# Shaping a nanobody against a diatom gamma carbonic anhydrase

The surface this nanobody covers on gamma carbonic anhydrase from Bacillariophyta has two parts: a helix in which alanine, leucine and valine lie among glutamates, and neighbouring loops rich in polar side chains.

Target sequence: MVRKVGQSLDGLGSSMEVCKYKDRLVPSTRFVAVDGVTPTVDPLTAFVAPSASVIGDVTLGKNSSVWYGATVRGDVHKVSIGENTCVGDRAVIHVAKIQGDFPSVIGDNVTIGPGAIVHAATLKNSVVVGANAQVLDGSVVEQNSIIAAGAVVTPGTTVGEGQYWSGSPAKMVRKVSAEELASSAENTVETLELARMHHFETSKDHEQIQKDEEAYEDAMTRDPEYWQPDPNAKEEGDVLGQGSPGLIFDTVLTNPEEGLKLKQQRKAA

Starting nanobody: DVQLQESGGGLVQAGGSLRLSCAASGSTLSRLNVGWWRQAPGKEREFVARILLGGTINLADSVKGRFTISIDSAENTLALQMNRLKPEDTAVYYCFATRRKLYWGQGTQVTVSS

A model of the two together, with the target as the first chain:
Amino acid sequence: MVRKVGQSLDGLGSSMEVCKYKDRLVPSTRFVAVDGVTPTVDPLTAFVAPSASVIGDVTLGKNSSVWYGATVRGDVHKVSIGENTCVGDRAVIHVAKIQGDFPSVIGDNVTIGPGAIVHAATLKNSVVVGANAQVLDGSVVEQNSIIAAGAVVTPGTTVGEGQYWSGSPAKMVRKVSAEELASSAENTVETLELARMHHFETSKDHEQIQKDEEAYEDAMTRDPEYWQPDPNAKEEGDVLGQGSPGLIFDTVLTNPEEGLKLKQQRKAA
Amino acid sequence: DVQLQESGGGLVQAGGSLRLSCAASGSTLSRLNVGWWRQAPGKEREFVARILLGGTINLADSVKGRFTISIDSAENTLALQMNRLKPEDTAVYYCFATRRKLYWGQGTQVTVSS
């Protein structure tokens, strides 16, 4: 009886030895629970980068994005992020109870630039925080305002509606222009489309990545004379992703000098 | 190109109401970021209200609770309902729309007498 089982196990052992040295990478952990509180991410969120960290009591609204290396920490107090809001590369949104009990409340259509720090502050709708700017404890940035790159909004400061602030410490410099408001609104739309492409590309498994690389190489070897923008492929309202299945194709659609690497779907339409 | 035409301006006594309308041609307003700015005599243009793609509404603090902005999709018109008007609301009101390119209307005068 034992020897019959041993012979079966020898066969299984041989099969298991073929798979014995399988290399497994531990997936990065984007979403971290603290004290049993898990981030609440809207199912329609546009993108949360693989290298981002969203920790604890965080609410992330529809069409919002958290970009590469960004940290959103709701471990001490709640962080609320509205709809269509972008947390740029390596930006940090955090709350600490050191100087009081201030949550971080971030509204809709907010742009938080690369490397910016938002610490226990309120950003109303349609605020722009420039690259490497800091918005510190208890500050309130009213709607339509712009914090210039590198500016430091000191604790307890109120940035008035539609104001452009700059410097360290930040001071009101001027009112935000109609052109700046229009530009920031357009950037929000463009960022949403870009976020969806990054979501699509970063969600691919290895096999799909190889298929897309083969299609890209095939497109690059095609006669450029036959490549044309598809007159029906602009997908009215489709700003960045004009029918593109991924980032490579969007680059070609928006930047033709990169060799028109877009797979030439619909070119003969 | 988008063309914008305002209407509904005029003279009104303080406390009264007006409804501004902005008719658009060349594109559907629901596919644009749309809004209103105003310019009082001798002053810079001032933001009044806007509707962003996705439906977010921004209203200037000076008009919150008094003004309402909306789109009539059937008529492809942008509306600004102005209630409890004050002399400070006297200005030329401009309709504005943007998607990659910024479009302005010609303006409509609103005058609020005391």

Residues are numbered sequentially along each chain, without an antibody scheme. All structures and binding effects here are computed, and experiments would be needed to confirm them.

At the start, the binder's framework residues W37, F47 and W104 cover the helix around target A178 and L181. CDR3 meets the same helix, while CDR2 mainly faces the loops. Each mutant is made from, and compared with, the best design so far, called the working design.

## 1. L52R/R100H

Binder L52 in CDR2 rests against target N109, and R100 in CDR3 hydrogen bonds through its backbone to target E186. With both replaced, predicted binding is greatly reduced, and the model cannot place the nanobody reliably. Adding charge at 52 or largely removing it at 100 could be responsible.

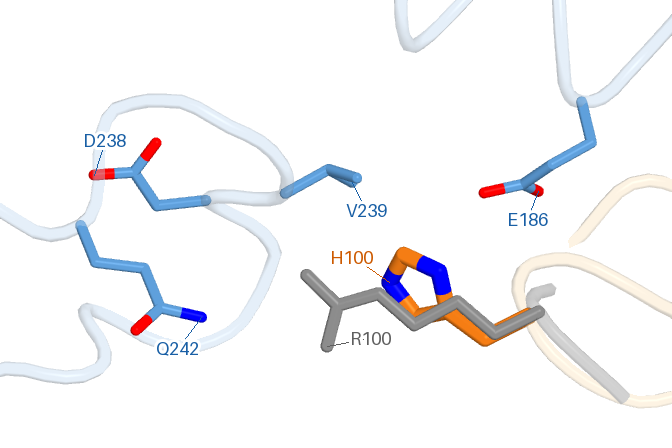
R100H laid onto the earlier pose near target E186, D238, V239 and Q242, with the old side chain gray, the new one orange and target residues blue. Dashes in these pictures mark polar contacts in a single prediction; a bond that most other predictions lack is treated as absent in the text.

## 2. R99N

In CDR3, R99 forms a salt bridge with target E186. The mutant ranks far worse. Asparagine only grazes E186, the nanobody shifts, and binder N58 loses its hydrogen bond to target S126. A short, neutral amide probably lacks the reach and charge to anchor the loop on this acidic helix.

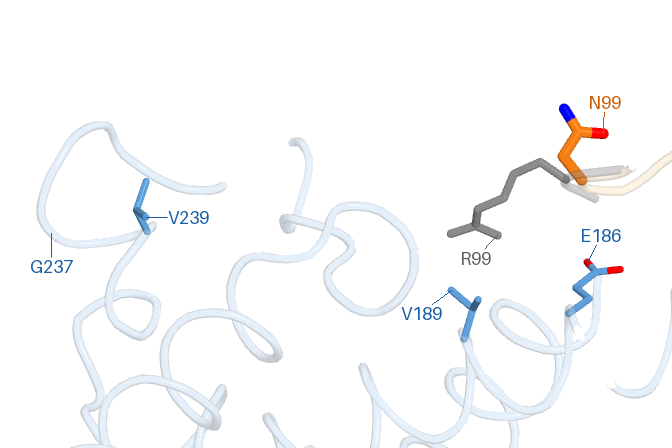
R99N with target E186, V189, G237 and V239.

## 3. L53P

L53 in CDR2 makes a hydrophobic contact with target V189. Proline leaves the nanobody much less likely to bind, by the model, and no dependable pose emerges. Its ring may both shorten the reach toward V189 and distort the loop's backbone.

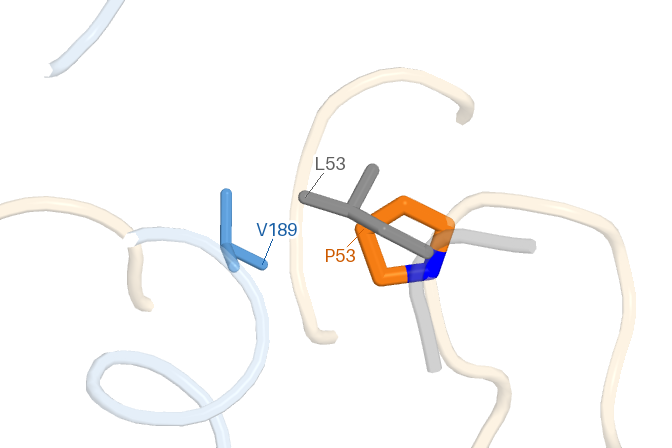
L53P laid onto the earlier pose beside target V189.

## 4. L59H/R99L

The backbone of CDR2 residue L59 hydrogen bonds to target Q143, while binder R99 pairs with target E186. The modelled interaction gets much weaker, leaving the binder's position uncertain. Loss of the arginine's charge would fit the R99N result, although L59H may also contribute.

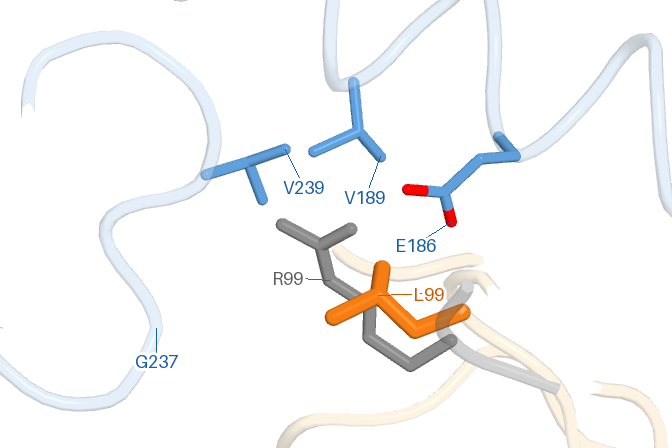
R99L laid onto the earlier pose with target E186, V189, G237 and V239.

## 5. R31N/L52H

R31 in CDR1 has no consistent partner on the target, and binder L52 lies against target N109. This pair ranks far worse. N31 likewise finds no steady partner. H52 keeps the N109 contact and adds a hydrogen bond to target S126, but binder T56 loses its bond to N109. Histidine may disturb the local polar network, though its effect cannot be separated from removing the charge at 31.

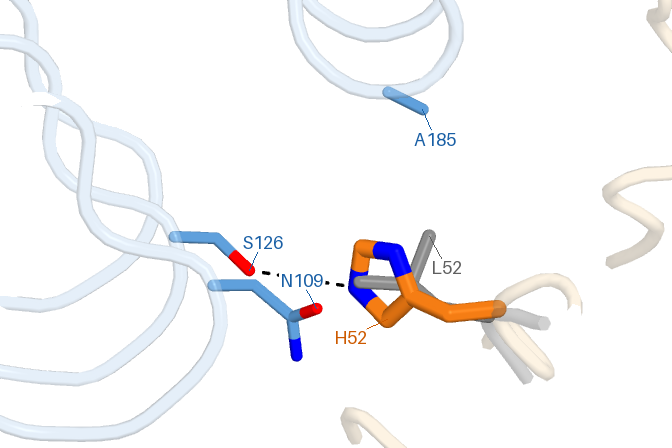
L52H with target N109, S126 and A185.

## 6. N58Y

N58 in CDR2 hydrogen bonds to target loop residues S126 and Q143. With tyrosine, predicted binding drops sharply and the model offers no trustworthy arrangement. The aromatic ring is probably too bulky for a site that accommodates a compact amide.

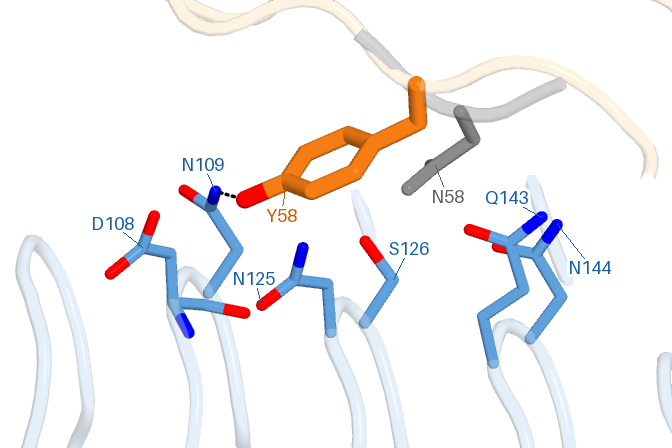
N58Y with target D108, N109, N125, S126, Q143 and N144.

## 7. L52Y/L102V

Binder L52 contacts target N109, and L102 in CDR3 leans on target E179. The mutant ranks far below the working design and lacks a reliable pose. Crowding at 52 and lost reach at 102 are both plausible causes. The starting sequence remains the working design.

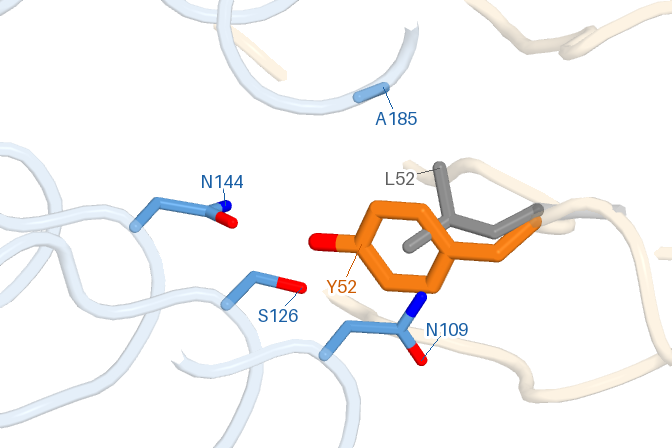
L52Y laid onto the earlier pose with target N109, S126, N144 and A185.

## 8. L32H/T98S

L32 in CDR1 makes no steady target contact, while T98 in CDR3 sits against target A182. Predicted binding is improved, and both substitutions enter the working design. H32 has no regular partner either, and S98 only brushes A182. The contacts do not explain the gain, and this mutant alone cannot assign it to either substitution.

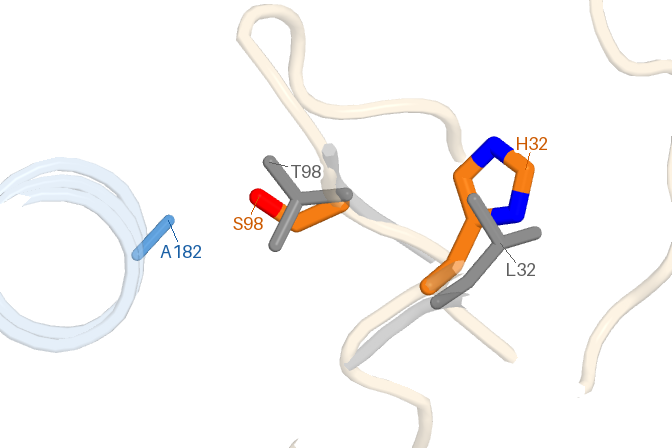
T98S and L32H with target A182.

## 9. R100K

Binder R100 uses its backbone to hydrogen bond with target E186. The modelled interaction gets stronger with lysine, which is carried forward. K100 retains the backbone bond and forms a salt bridge with target E190, while binder R99 gains one with target E193. The slimmer side chain may help both positive charges line up with the helix's glutamates.

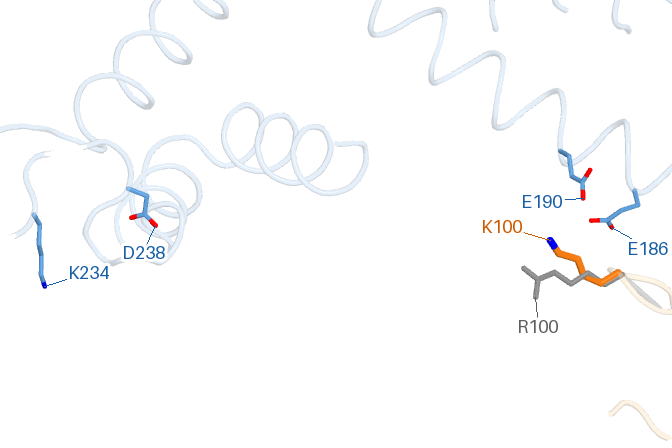
R100K with target E186, E190, K234 and D238.

## 10. S98T

This substitution restores threonine where binder S98 lightly touches target A182. The mutant ranks worse, so serine stays. T98 again presses on A182, and binder F47 regains contact with target L181, so additional contact need not mean a better design. The reversal isolates a preference for serine in this background, perhaps because threonine's branching constrains CDR3.

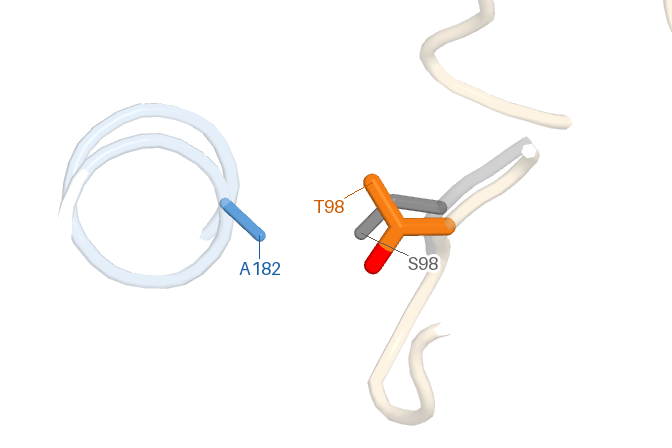
S98T beside target A182.

## 11. N33D

N33 in CDR1 lies just within reach of target A185 and E186. By the model, the aspartate mutant is far less likely to bind. D33 keeps those marginal contacts, while binder L102 loses its contact with target A182. Since the shape hardly changes, repulsion between the new carboxylate and E186 is the likely cause.

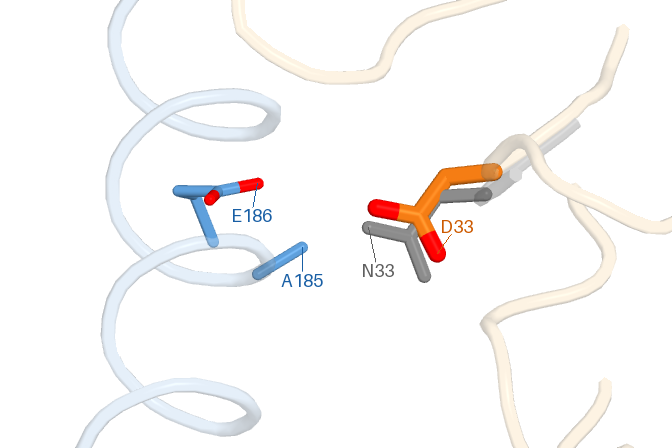
N33D with target A185 and E186.

## 12. L102F

In the working design, binder L102 nestles against target A178, E179 and A182. Phenylalanine greatly reduces predicted binding, and the complex cannot be modelled with confidence. The alanines let the binder approach the helix closely, probably leaving little room for a rigid ring.

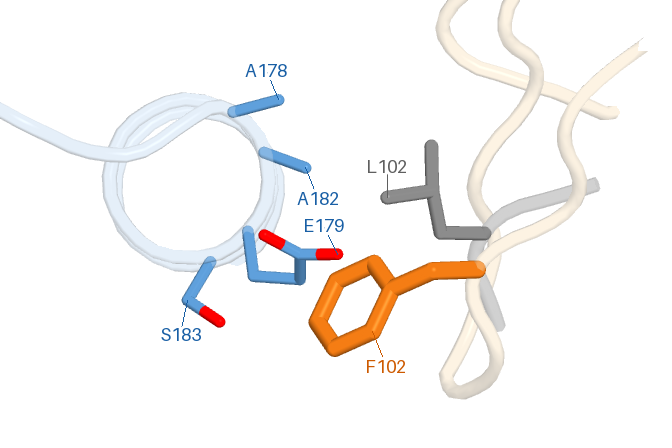
L102F with target A178, E179, A182 and S183.

## 13. N33S

Serine replaces binder N33, which skims target A185 and E186. Predicted binding is essentially unchanged, and the working design keeps asparagine. S33 grazes only A185. Elsewhere, binder F47 meets target L181, and binder N58 trades its hydrogen bond with target S126 for bonds to Q143 and N144. Binder T56 and K100 lose their hydrogen bonds to target N109 and E186, respectively. These changes may cancel, and the tolerance of neutral serine supports charge as aspartate's problem.

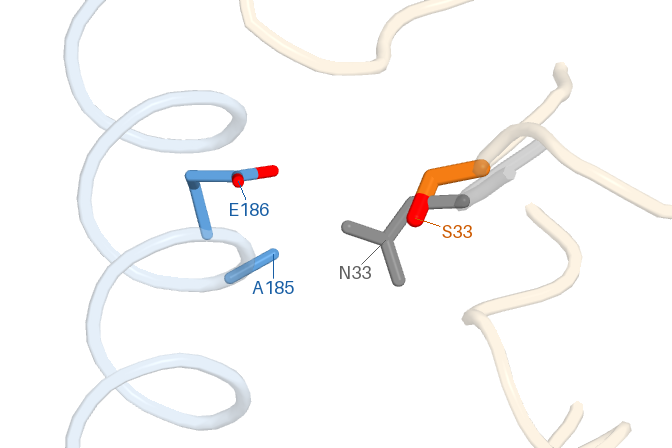
N33S with target A185 and E186.

## 14. S98K

Binder S98 makes only glancing contact with target A182. Lysine ranks far worse, with no convincing placement of the nanobody. Although positive charge suits positions 99 and 100, position 98 probably has too little space for a long side chain, consistent with its preference for serine over threonine.

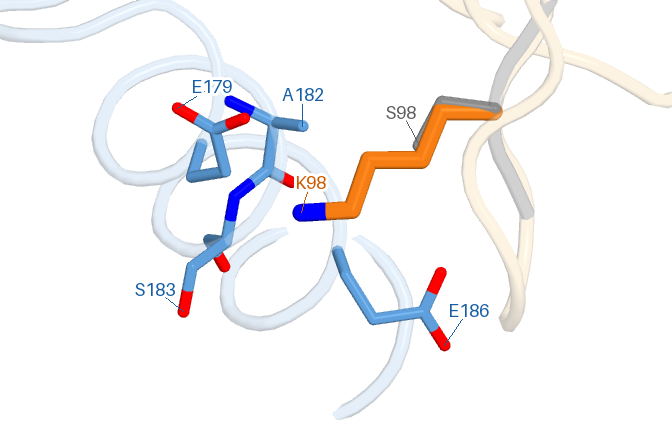
S98K laid onto the earlier pose with target E179, A182, S183 and E186.

## 15. T56S

T56 in CDR2 both rests on target N109 and hydrogen bonds to it. The serine mutant ranks better and becomes the working design. S56 only brushes target N84 and N109, binder F47 settles onto target L181, and binder N58 switches its hydrogen bonding from target S126 to Q143 and N144. Removing a methyl group may let CDR2 sit more comfortably. Similar rearrangements accompany N33S without a gain, however, so they are at most a partial explanation.

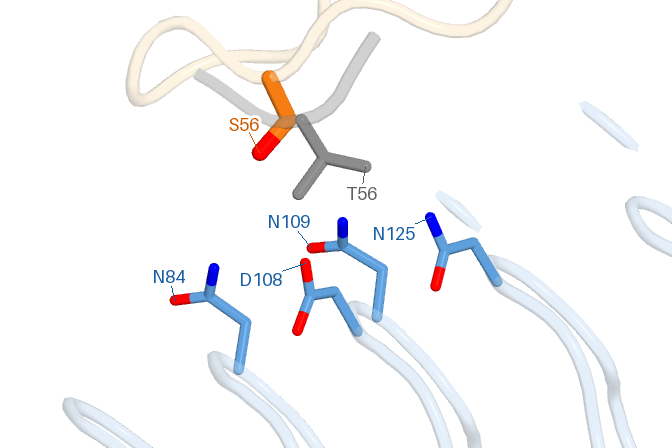
T56S with target N84, D108, N109 and N125.

## 16. L102A

Binder L102 spans target A178, E179 and A182. The modelled interaction gets weaker with alanine, so leucine is retained. A102 reaches only E179, and binder F96 takes up contact with A178 and A182. Binder L52 also leaves target N109, and binder R99 loses its salt bridge to target E186. Taken with L102F, this suggests that leucine fills the space without crowding it.

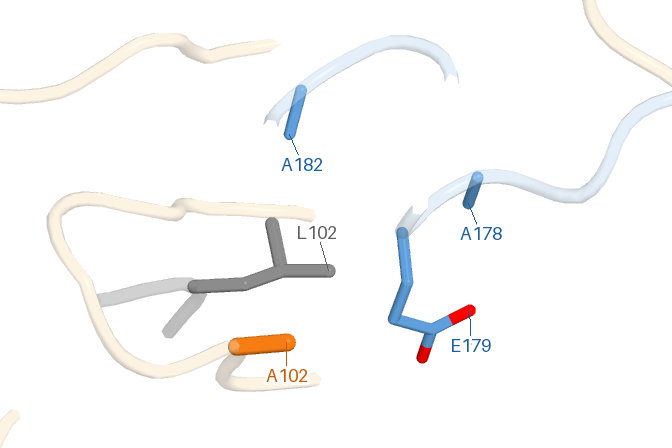
L102A with target A178, E179 and A182.

## 17. N58R

Binder N58 now hydrogen bonds to target Q143 and N144. Arginine makes binding much less likely, by the model, and yields no reliable pose. As with tyrosine, the ability to hydrogen bond seems insufficient when the side chain is too large for these loops. Asparagine stays.

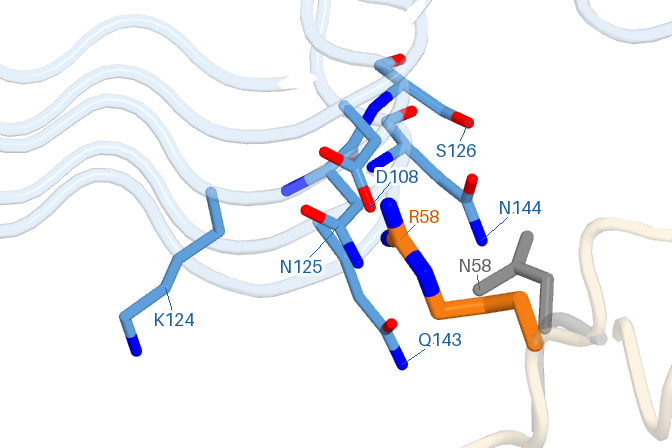
N58R laid onto the earlier pose with target D108, K124, N125, S126, Q143 and N144.

## The final design

The best design overall is mutant 15, which carries L32H/T56S/T98S/R100K. It ranks far better than the starting nanobody, and its interface is predicted with confidence.

Final sequence: DVQLQESGGGLVQAGGSLRLSCAASGSTLSRHNVGWWRQAPGKEREFVARILLGGSINLADSVKGRFTISIDSAENTLALQMNRLKPEDTAVYYCFASRKKLYWGQGTQVTVSS

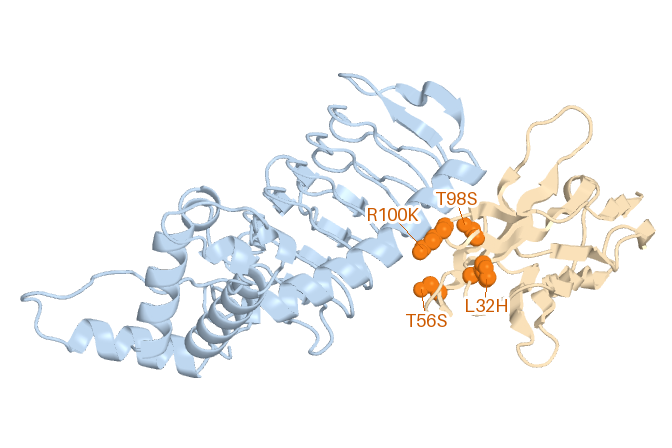
The final complex, with the target pale blue, the binder pale orange and side chains that differ from the start as orange spheres.

## What this target wants from a binder

Along the helix, the predictions favor hydrophobic cover next to positive charge. Binder W37, F47 and W104 cover the patch around target A178 and L181, though no mutant tests them. Binder L53 meets target V189, and leucine at 102 is preferred to both alanine and phenylalanine. Binder R99 bridges to target E186 and E193, and the untested R45 pairs with target E179. Lysine is favored over arginine at 100, although the final model retains only its backbone bond to E186.

At the loops, the predictions favor compact polar side chains: serine at binder position 56, and asparagine at 58 bonding to target Q143 and N144. Binder R50, D61 and the L59 backbone extend this hydrogen bond network. Leucine remains the safest choice at 52, though its alternatives appear only in double mutants.

The predictions also favor keeping binder position 98 small. They argue against bulky residues at 58 and 102, proline at 53, negative charge at 33 and loss of the arginine at 99.